Reading a minibinder interface through its mutations

The starting design is a 63-residue minibinder whose three helices settle against a largely hydrophobic patch on a PTS EIIA type-4 domain-containing protein from Erysipelotrichaceae. Every structure and binding verdict here comes from computation, not measurement.

Target sequence: MIGILIIGHGHLPSGFKSALEVIMGNQPHVYTVDFPSTDTATELQKNLDEAYVCMKDYEHVIVFADLLSGSPFNAAIMKAMQEEKYHVFYGCNLGMLLDTAVKVSMEEDIDTILAQVSTIGKEQVGMFTASASEDDPFDD

Starting design: MDEFIAEVQEVFRKLNSRARRAFLRRLKRFVDTLESPDDKRYYRTLYERLVKIAAADSGDDSN

The two are predicted to dock like this:
Amino acid sequence: MIGILIIGHGHLPSGFKSALEVIMGNQPHVYTVDFPSTDTATELQKNLDEAYVCMKDYEHVIVFADLLSGSPFNAAIMKAMQEEKYHVFYGCNLGMLLDTAVKVSMEEDIDTILAQVSTIGKEQVGMFTASASEDDPFDD
Amino acid sequence: MDEFIAEVQEVFRKLNSRARRAFLRRLKRFVDTLESPDDKRYYRTLYERLVKIAAADSGDDSN
């Protein structure tokens, strides 16, 4: 069983879960830890520890942190050091979360999922422009 | 001292040798992928401190 944990500043994680649920329906294996301005680093760690307890029986947990170097990301790195079942990514977007949630629901192999997360995330970021098609110099 | 780095060092000291090596490999790869000089320096500093802890615990080279 693979779980998904979304962590980040403000209410971004619960917002991501809300969006996933609009698109896919109920997501019982997606957990979130928000970090609003009213919380300290100590409260963040407490909320993370509670999520880890809820996720103790998952064979793998894919962690999506909002930003590199932020407190949520760094706290997740510390947990991943203690338990290798926690796999931490940063710079999440809805596209990579949706793709991962679909693959988890299809019971895809964890190593296959992990190998694709960053590539999918990068593919879901772009700008509407003709220069994005660098190998399309003509109309066929 | 950065509070995060200090906390990681304390937790790292409690890990067995296998867990230490596994994390050091993951951290080194992560540092190698970073493009921002500031981010790279921050996590490289963490890596180097953990390597020193592992080296100190594996033996007393002065004896």
């Amino acid at each position: 069983m693979i779980g998904i944990l979304i962590i980040g500043h403000g209410h971004l994680p619960s917002g991501f879960k809300s969006a996933l649920e609009v698109i896919m329906g109920n997501q019982p294996h997606v957990y979130t830890v928000d970090f609003p301005s009213t919380d300290t680093a100590t409260e963040l760690q407490k909320n993370l520890d509670e999520a880890y307890v809820c996720m103790k029986d998952y064979e793998h947990v894919i962690v999506f942190a909002d930003l590199l170097s932020g407190s949520p990301f760094n706290a997740a790195i510390m947990k991943a050091m203690q338990e290798e079942k926690y796999h931490v990514f940063y710079g999440c977007n809805l596209g990579m979360l949706l793709d991962t949630a679909v693959k988890v629901s299809m019971e895809e192999d964890i190593d296959t999922i992990l190998a694709q997360v960053s590539t999918i995330g990068k593919e879901q970021v772009g700008m509407f422009t003709a220069s994005a098609s660098e190998d399309d110099p003509f109309d066929d | 001292m950065d509070e995060f780095i200090a906390e990681v060092q304390e937790v790292f000291r409690k890990l067995n040798s296998r867990a230490r090596r596994a994390f050091l490999r993951r951290l080194k790869r992560f540092v190698d992928t970073l493009e921002s000089p500031d981010d790279k320096r921050y996590y490289r500093t963490l890596y180097e401190r953990l390597v020193k802890i592992a080296a100190a615990d594996s033996g007393d080279d002065s004896n």

In the binder's first helix, Phe4 rests against target Asn74, while Val8, Val11 and Phe12 gather around target Met81, joined by Leu15 from the following loop. The second helix lays Phe23 over target Ile77 and Met81, hydrogen-bonds Arg26 to the backbone of target Ala80, and sets Phe30 against target Leu68, Phe73 and Tyr90. Loop residue Leu34 and third-helix residues Asp39 and Tyr43 together cover target Leu68, Ser69, Phe73 and Asn74.

All mutations are in the binder. Each variant is made from, and compared with, the incumbent, the best design so far.

Problem. Phe23 covers target Ile77 and Met81, and Arg26 bonds to the backbone of target Ala80. Where does p.Phe23Val + p.Arg26Phe stand relative to the incumbent?

Solution. Behind it, by prediction, and without a reliable bound pose. Valine offers less hydrophobic surface and phenylalanine cannot donate the hydrogen bond, so either loss could be responsible.

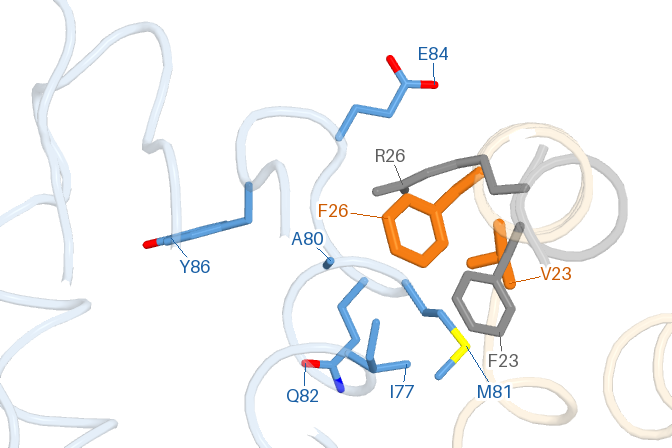
Mutations p.Phe23Val + p.Arg26Phe near target Ile77, Ala80 and Met81, with old side chains gray, new ones orange and target residues blue. In every panel, a dashed line is a polar contact in that particular model; the description keeps to bonds found in a majority of the models.

Problem. Ser58, in the third helix, has no lasting contact with the target. What is the binding consequence of p.Ser58Pro?

Solution. Predicted binding is essentially unaltered. Proline also stays clear of the target. It often disrupts helices, but so near the chain's end there is probably little to disturb.

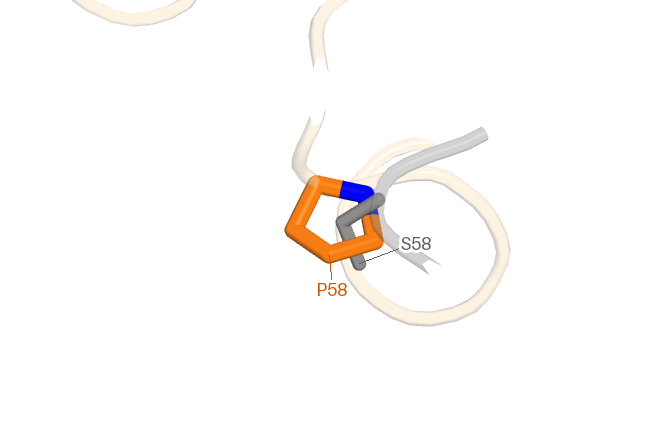
The site of p.Ser58Pro, with no target residue close enough to draw.

Problem. Phe4 leans on target Asn74, and Arg26 holds the backbone of target Ala80. Does p.Phe4Val + p.Arg26Ser bind more or less avidly than the incumbent?

Solution. Less avidly, the prediction says, and its placement is uncertain. Both replacements are much shorter and may fail to reach their partners, though their effects cannot be separated.

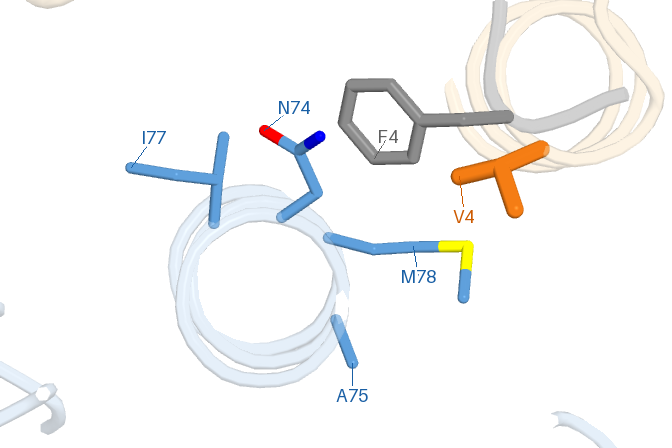
Mutation p.Phe4Val, laid onto the incumbent's pose, near target Asn74, Ile77 and Met78.

Problem. Phe30 nestles against target Leu68, Phe73 and Tyr90. Would p.Phe30Val strengthen the grip?

Solution. No, the predicted grip weakens, and no dependable pose emerges. This mutation stands alone, so position 30 itself matters. Valine is probably too small to span this leucine and aromatic surface, and its branching also suits a helix less well.

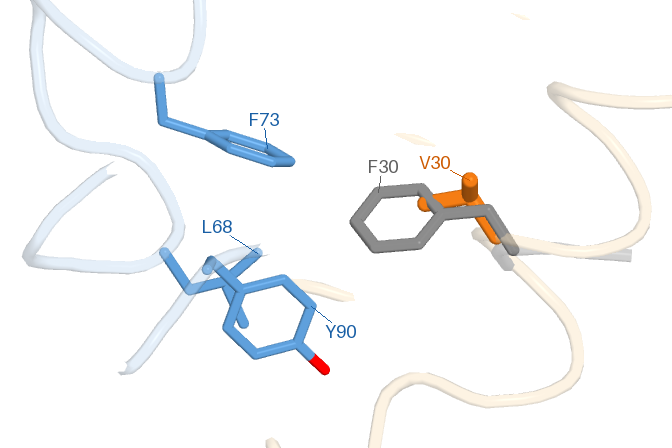
Mutation p.Phe30Val, laid onto the incumbent's pose, beside target Leu68, Phe73 and Tyr90.

Problem. Tyr42, in the third helix, only grazes target Asn74. Is p.Tyr42Met a downgrade?

Solution. No, it is predicted to be a lateral move, and the incumbent stays. Met42 brushes target Ser69 instead. Binder Val8, Val11 and Leu15 leave target Met81, while Arg26 engages it and Phe23 reaches target Gln82. Position 42 seems peripheral, and the shifts elsewhere may offset one another.

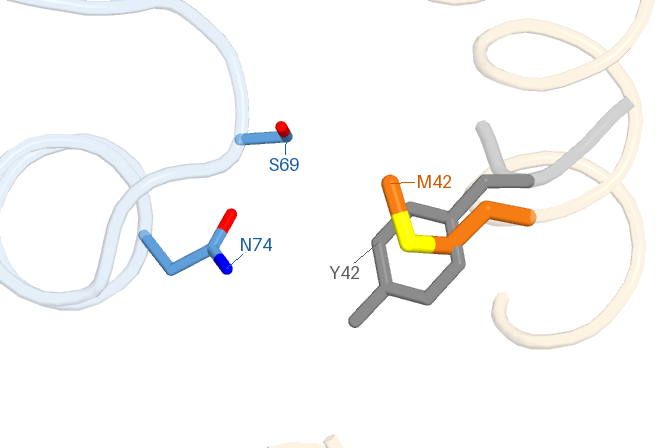
Mutation p.Tyr42Met beside target Ser69 and Asn74.

Problem. Ala22, in the second helix, lightly touches target Glu84. With p.Ala22Gly, is binding predicted to drop?

Solution. No, it is predicted to stay level. Glycine gives up that slight contact, which apparently contributes little.

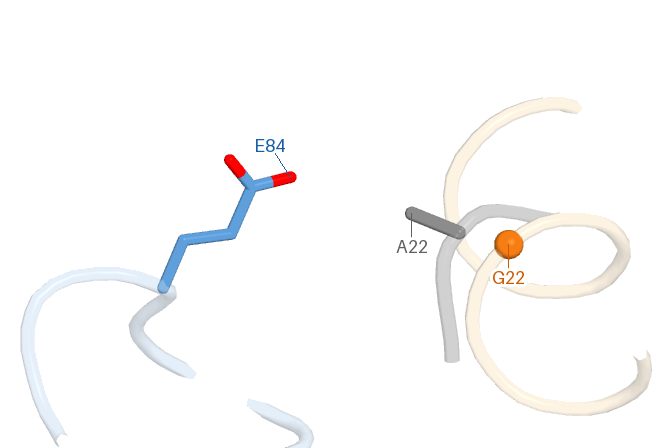
Mutation p.Ala22Gly beside target Glu84.

Problem. Phe4 meets target Asn74, and Phe30 meets target Leu68, Phe73 and Tyr90. Where does p.Phe4Lys + p.Phe30Met stand against the incumbent?

Solution. It is predicted to fall behind, with no trustworthy pose. Flexible methionine may replace a flat ring poorly, consistent with the valine result, but the new charge at position 4 could also be to blame.

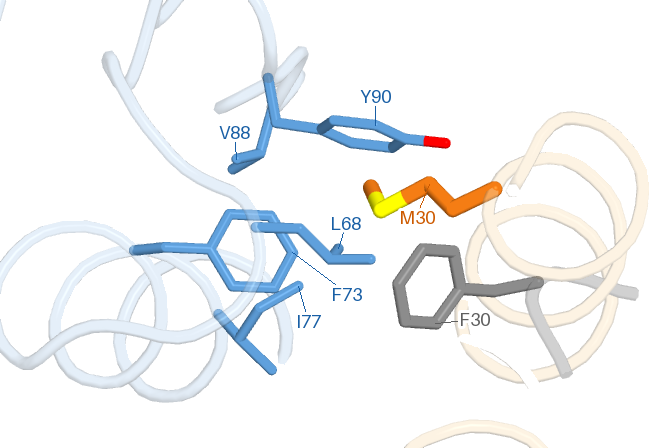
Mutation p.Phe30Met near target Leu68, Phe73 and Tyr90.

Problem. Val8, in the first helix, presses against target Met81. What does p.Val8Ala do to binding?

Solution. Predicted binding is enhanced, and this variant becomes the incumbent. Ala8 only skims target Met78 and Met81, but binder Phe4 now reaches target Ile77 and Met78, and Glu7 also meets target Met78. A smaller, helix-friendly residue may let the whole helix seat more comfortably.

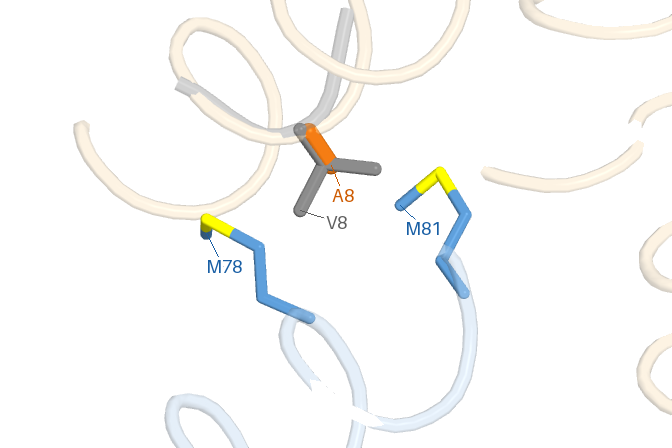
Mutation p.Val8Ala beside target Met78 and Met81.

Problem. Phe4 now spans target Asn74, Ile77 and Met78, and Glu7 lies against target Met78. Does p.Phe4Leu + p.Glu7Ala bind more or less avidly?

Solution. Less avidly, by prediction. Leu4 keeps only target Asn74, and Ala7 loses touch. Binder Val11 also leaves target Met78, and Phe30 leaves target Leu68. Tyr42 picks up target Ser69 and Asn74, but apparently cannot make up for the lost hydrophobic coverage.

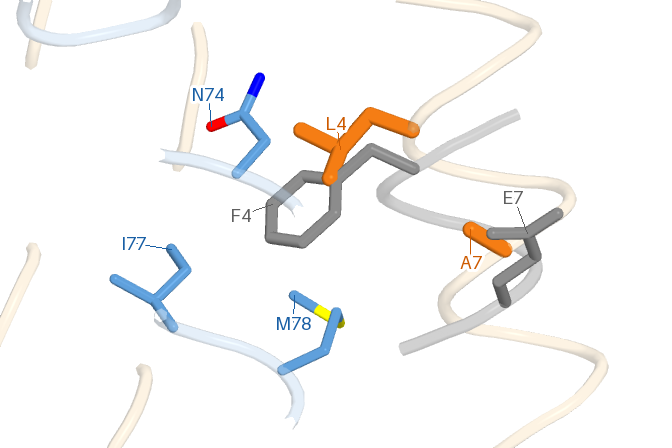
Mutations p.Phe4Leu + p.Glu7Ala near target Asn74, Ile77 and Met78.

Problem. Arg26 bonds to the backbone of target Ala80, and Asp39 sits against target Leu68. Would p.Arg26Trp + p.Asp39Gln tighten the grip?

Solution. No, the predicted grip is far weaker, and the pose is unresolved. Rigid tryptophan is unlikely to reproduce arginine's reach to a backbone carbonyl, although the change at position 39 may contribute too.

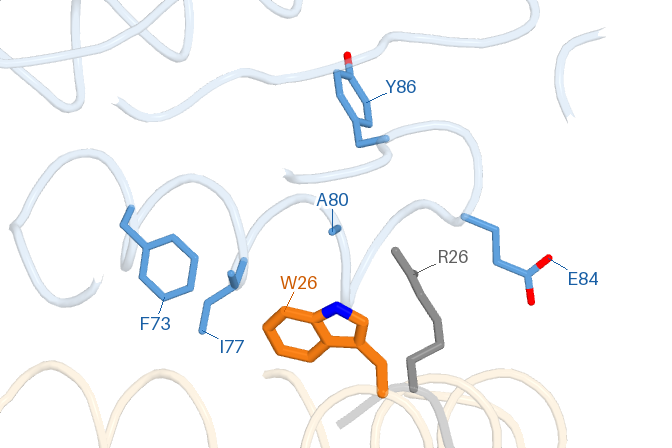
Mutation p.Arg26Trp near target Ile77, Ala80 and Glu84.

Problem. Arg26 makes that same backbone bond, and Leu34 rests against target Leu68. Should p.Arg26Ser + p.Leu34Arg count as a downgrade?

Solution. Yes, a large predicted downgrade. Ser26 no longer holds the target. Arg34 keeps target Leu68 and adds packing and a hydrogen bond with target Tyr90. Those gains may be outweighed by the lost backbone bond, or by the cost of placing a charge on a hydrophobic surface.

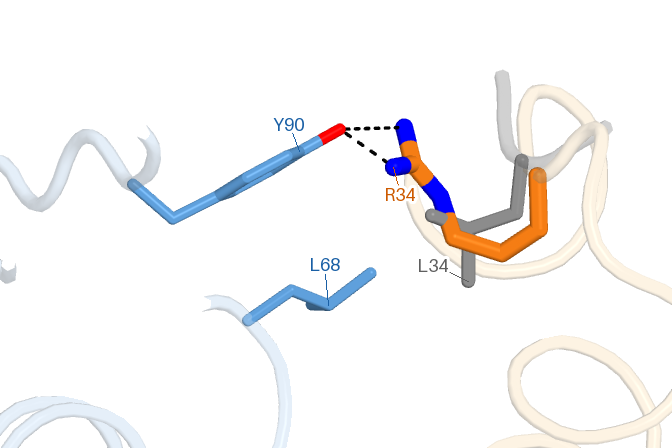
Mutation p.Leu34Arg beside target Leu68 and Tyr90.

Problem. Neither Ile5, in the first helix, nor Asp60, in the tail, keeps contact with the target. With p.Ile5His + p.Asp60Asn, is binding predicted to drop?

Solution. No, it is predicted to rise, and both mutations join the incumbent. Neither new residue engages the target, so the contacts do not explain the gain, and neither mutation can be credited alone.

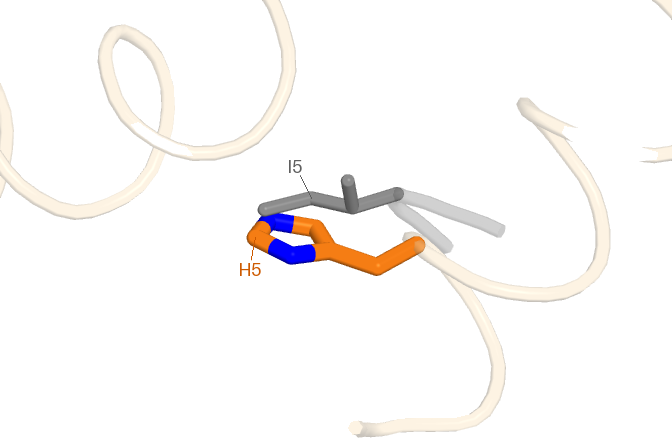
The site of p.Ile5His, with no target residue close enough to draw.

Problem. Leu27, in the second helix, touches target Met81, and Leu34 touches target Leu68. Where does p.Leu27Asp + p.Leu34Arg stand?

Solution. Far behind the incumbent in the prediction, with no settled pose. Both mutations put charges against greasy partners, where shedding water is likely to be costly. Asp27 may also unsettle the binder's own fold.

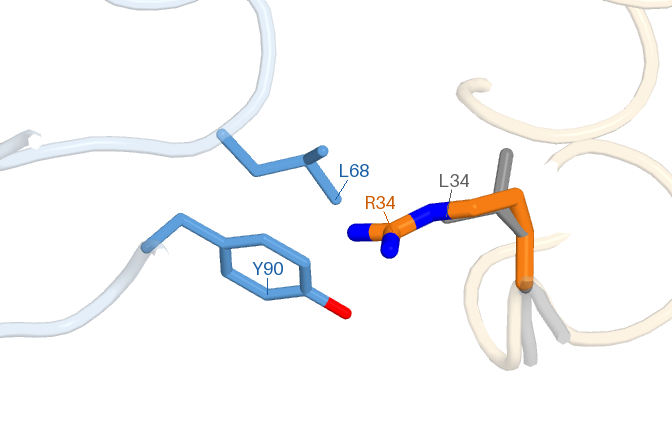
Mutation p.Leu34Arg, laid onto the incumbent's pose, beside target Leu68 and Tyr90.

Problem. Val51, in the third helix, makes no consistent target contact. What follows for binding from p.Val51Ala?

Solution. Predicted binding is about the same, and the mutation is not kept. Ala51 stays off the interface. Binder Val11, Phe12 and Leu15 gain target Met81, while Ala8, Val11 and Phe23 lose target Met78, which suggests that the two arrangements serve about equally well.

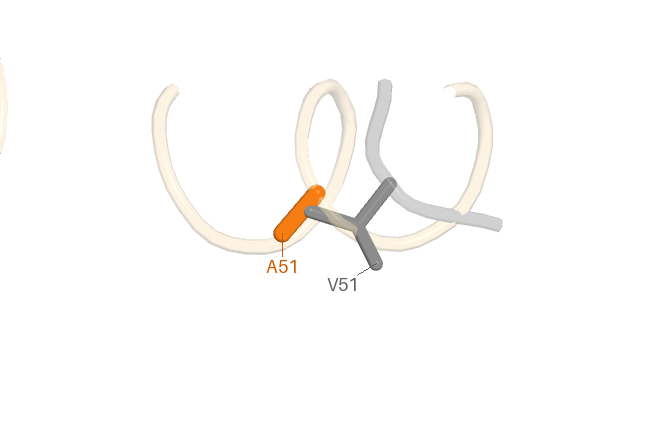
The site of p.Val51Ala, with no target residue close enough to draw.

Problem. Ala22 now grazes target Met81, and Phe23 covers target Met78, Met81 and Gln82. Does p.Ala22Lys + p.Phe23Tyr bind more or less avidly?

Solution. Far less avidly, according to the prediction. Lys22 forms a salt bridge with target Glu84, but Tyr23 retains only target Met81. Binder Arg26 trades packing against target Met81 for the bond to target Ala80. An exposed salt bridge may be worth little, and tyrosine's hydroxyl may fit this patch poorly, but neither mutation is tested alone.

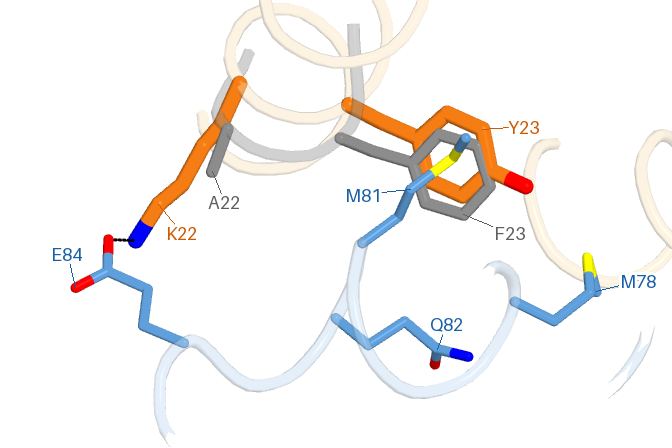
Mutations p.Ala22Lys + p.Phe23Tyr near target Met78, Met81, Gln82 and Glu84.

Problem. Ser58 still lies away from the target. Would p.Ser58Pro strengthen the present incumbent's grip?

Solution. No, predicted binding stays roughly where it was, and serine remains. Proline again makes no lasting contact, supporting the idea that this position is tolerant.

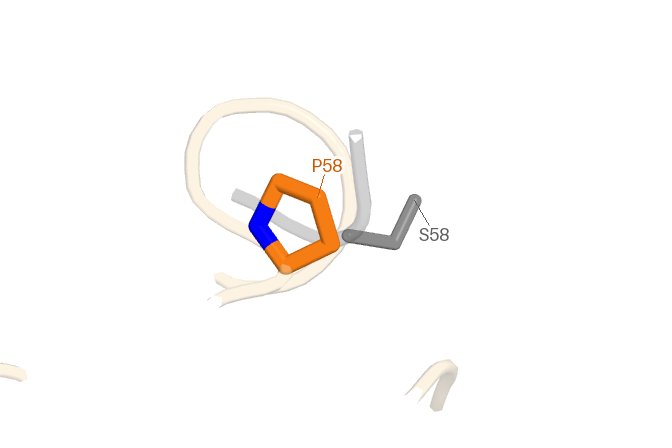
The site of p.Ser58Pro, again with no target residue near enough to draw.

Problem. Leu27 lies against target Met81, while Arg29, in the same helix, has no regular target partner. Is p.Leu27Phe + p.Arg29Ala a downgrade?

Solution. No, it is a predicted upgrade, and both mutations are carried forward. Phe27 just brushes target Ile77, and Ala29 stays clear. Binder Val11, Phe12 and Leu15 close around target Met81, while Val11 loses target Met78 and Phe23 loses target Met78 and Gln82. A similar shift brings no gain with p.Val51Ala, so the contacts alone do not explain this result. Better packing within the binder is one possibility.

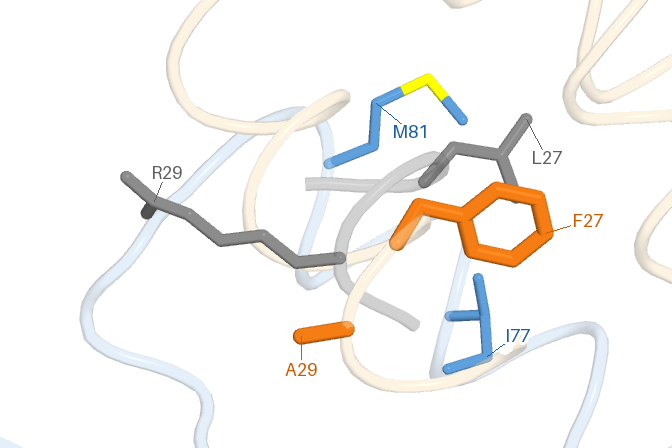
Mutations p.Leu27Phe + p.Arg29Ala, with target Ile77 and Met81.

Problem. Phe23 covers target Ile77 and Met81, and Arg26 bonds to the backbone of target Ala80. With p.Phe23Met + p.Arg26Gly, is binding predicted to drop?

Solution. Yes, it is predicted to drop sharply, leaving no credible pose. The ring and the side-chain hydrogen bond disappear together, and glycine may loosen the helix as well.

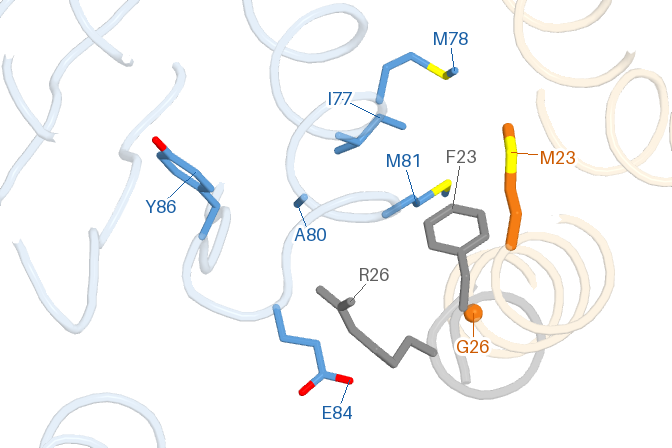
Mutations p.Phe23Met + p.Arg26Gly near target Ile77, Ala80 and Met81.

The best design overall carries p.Ile5His + p.Val8Ala + p.Leu27Phe + p.Arg29Ala + p.Asp60Asn. It is predicted to bind far better than the start, with a confidently modelled interface.

Final design: MDEFHAEAQEVFRKLNSRARRAFLRRFKAFVDTLESPDDKRYYRTLYERLVKIAAADSGNDSN

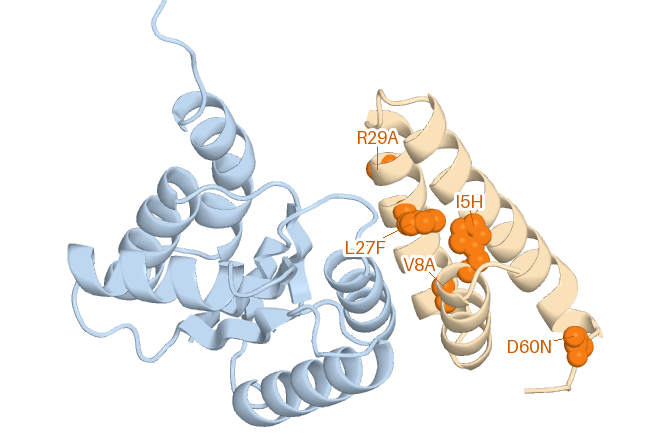
The whole final complex, with the target pale blue, the binder pale orange and side chains that differ from the start as orange spheres.

For this target, the predictions favor broad hydrophobic coverage with a few well-placed hydrogen bonds. Binder Phe30 faces target Leu68, Phe73 and Tyr90, and has the clearest individual case for a large ring. Binder Phe23 covers target Ile77 and Met81, with Val11, Phe12 and Leu15 also surrounding that methionine. Binder Phe4 and Glu7 cover target Met78, while position 8 does better with alanine than valine. Leu34 and Asp39 flank target Leu68, and position 27 appears to suit a hydrophobic side chain.

On the polar side, the predictions favor keeping binder Arg26, whose long side chain reaches the backbone of target Ala80. Every variant replacing it does worse, though each carries another mutation, and the same caution applies to Phe4, Phe23 and Leu34. Binder Tyr43 hydrogen-bonds to target Asn74 and the backbone of target Ser69, but is never varied. Positions 42, 51 and 58 tolerate the substitutions tried. The predictions argue against shrinking the interface phenylalanines, putting charges at positions 27 and 34, or giving up existing packing and backbone bonds for a new polar contact at the rim.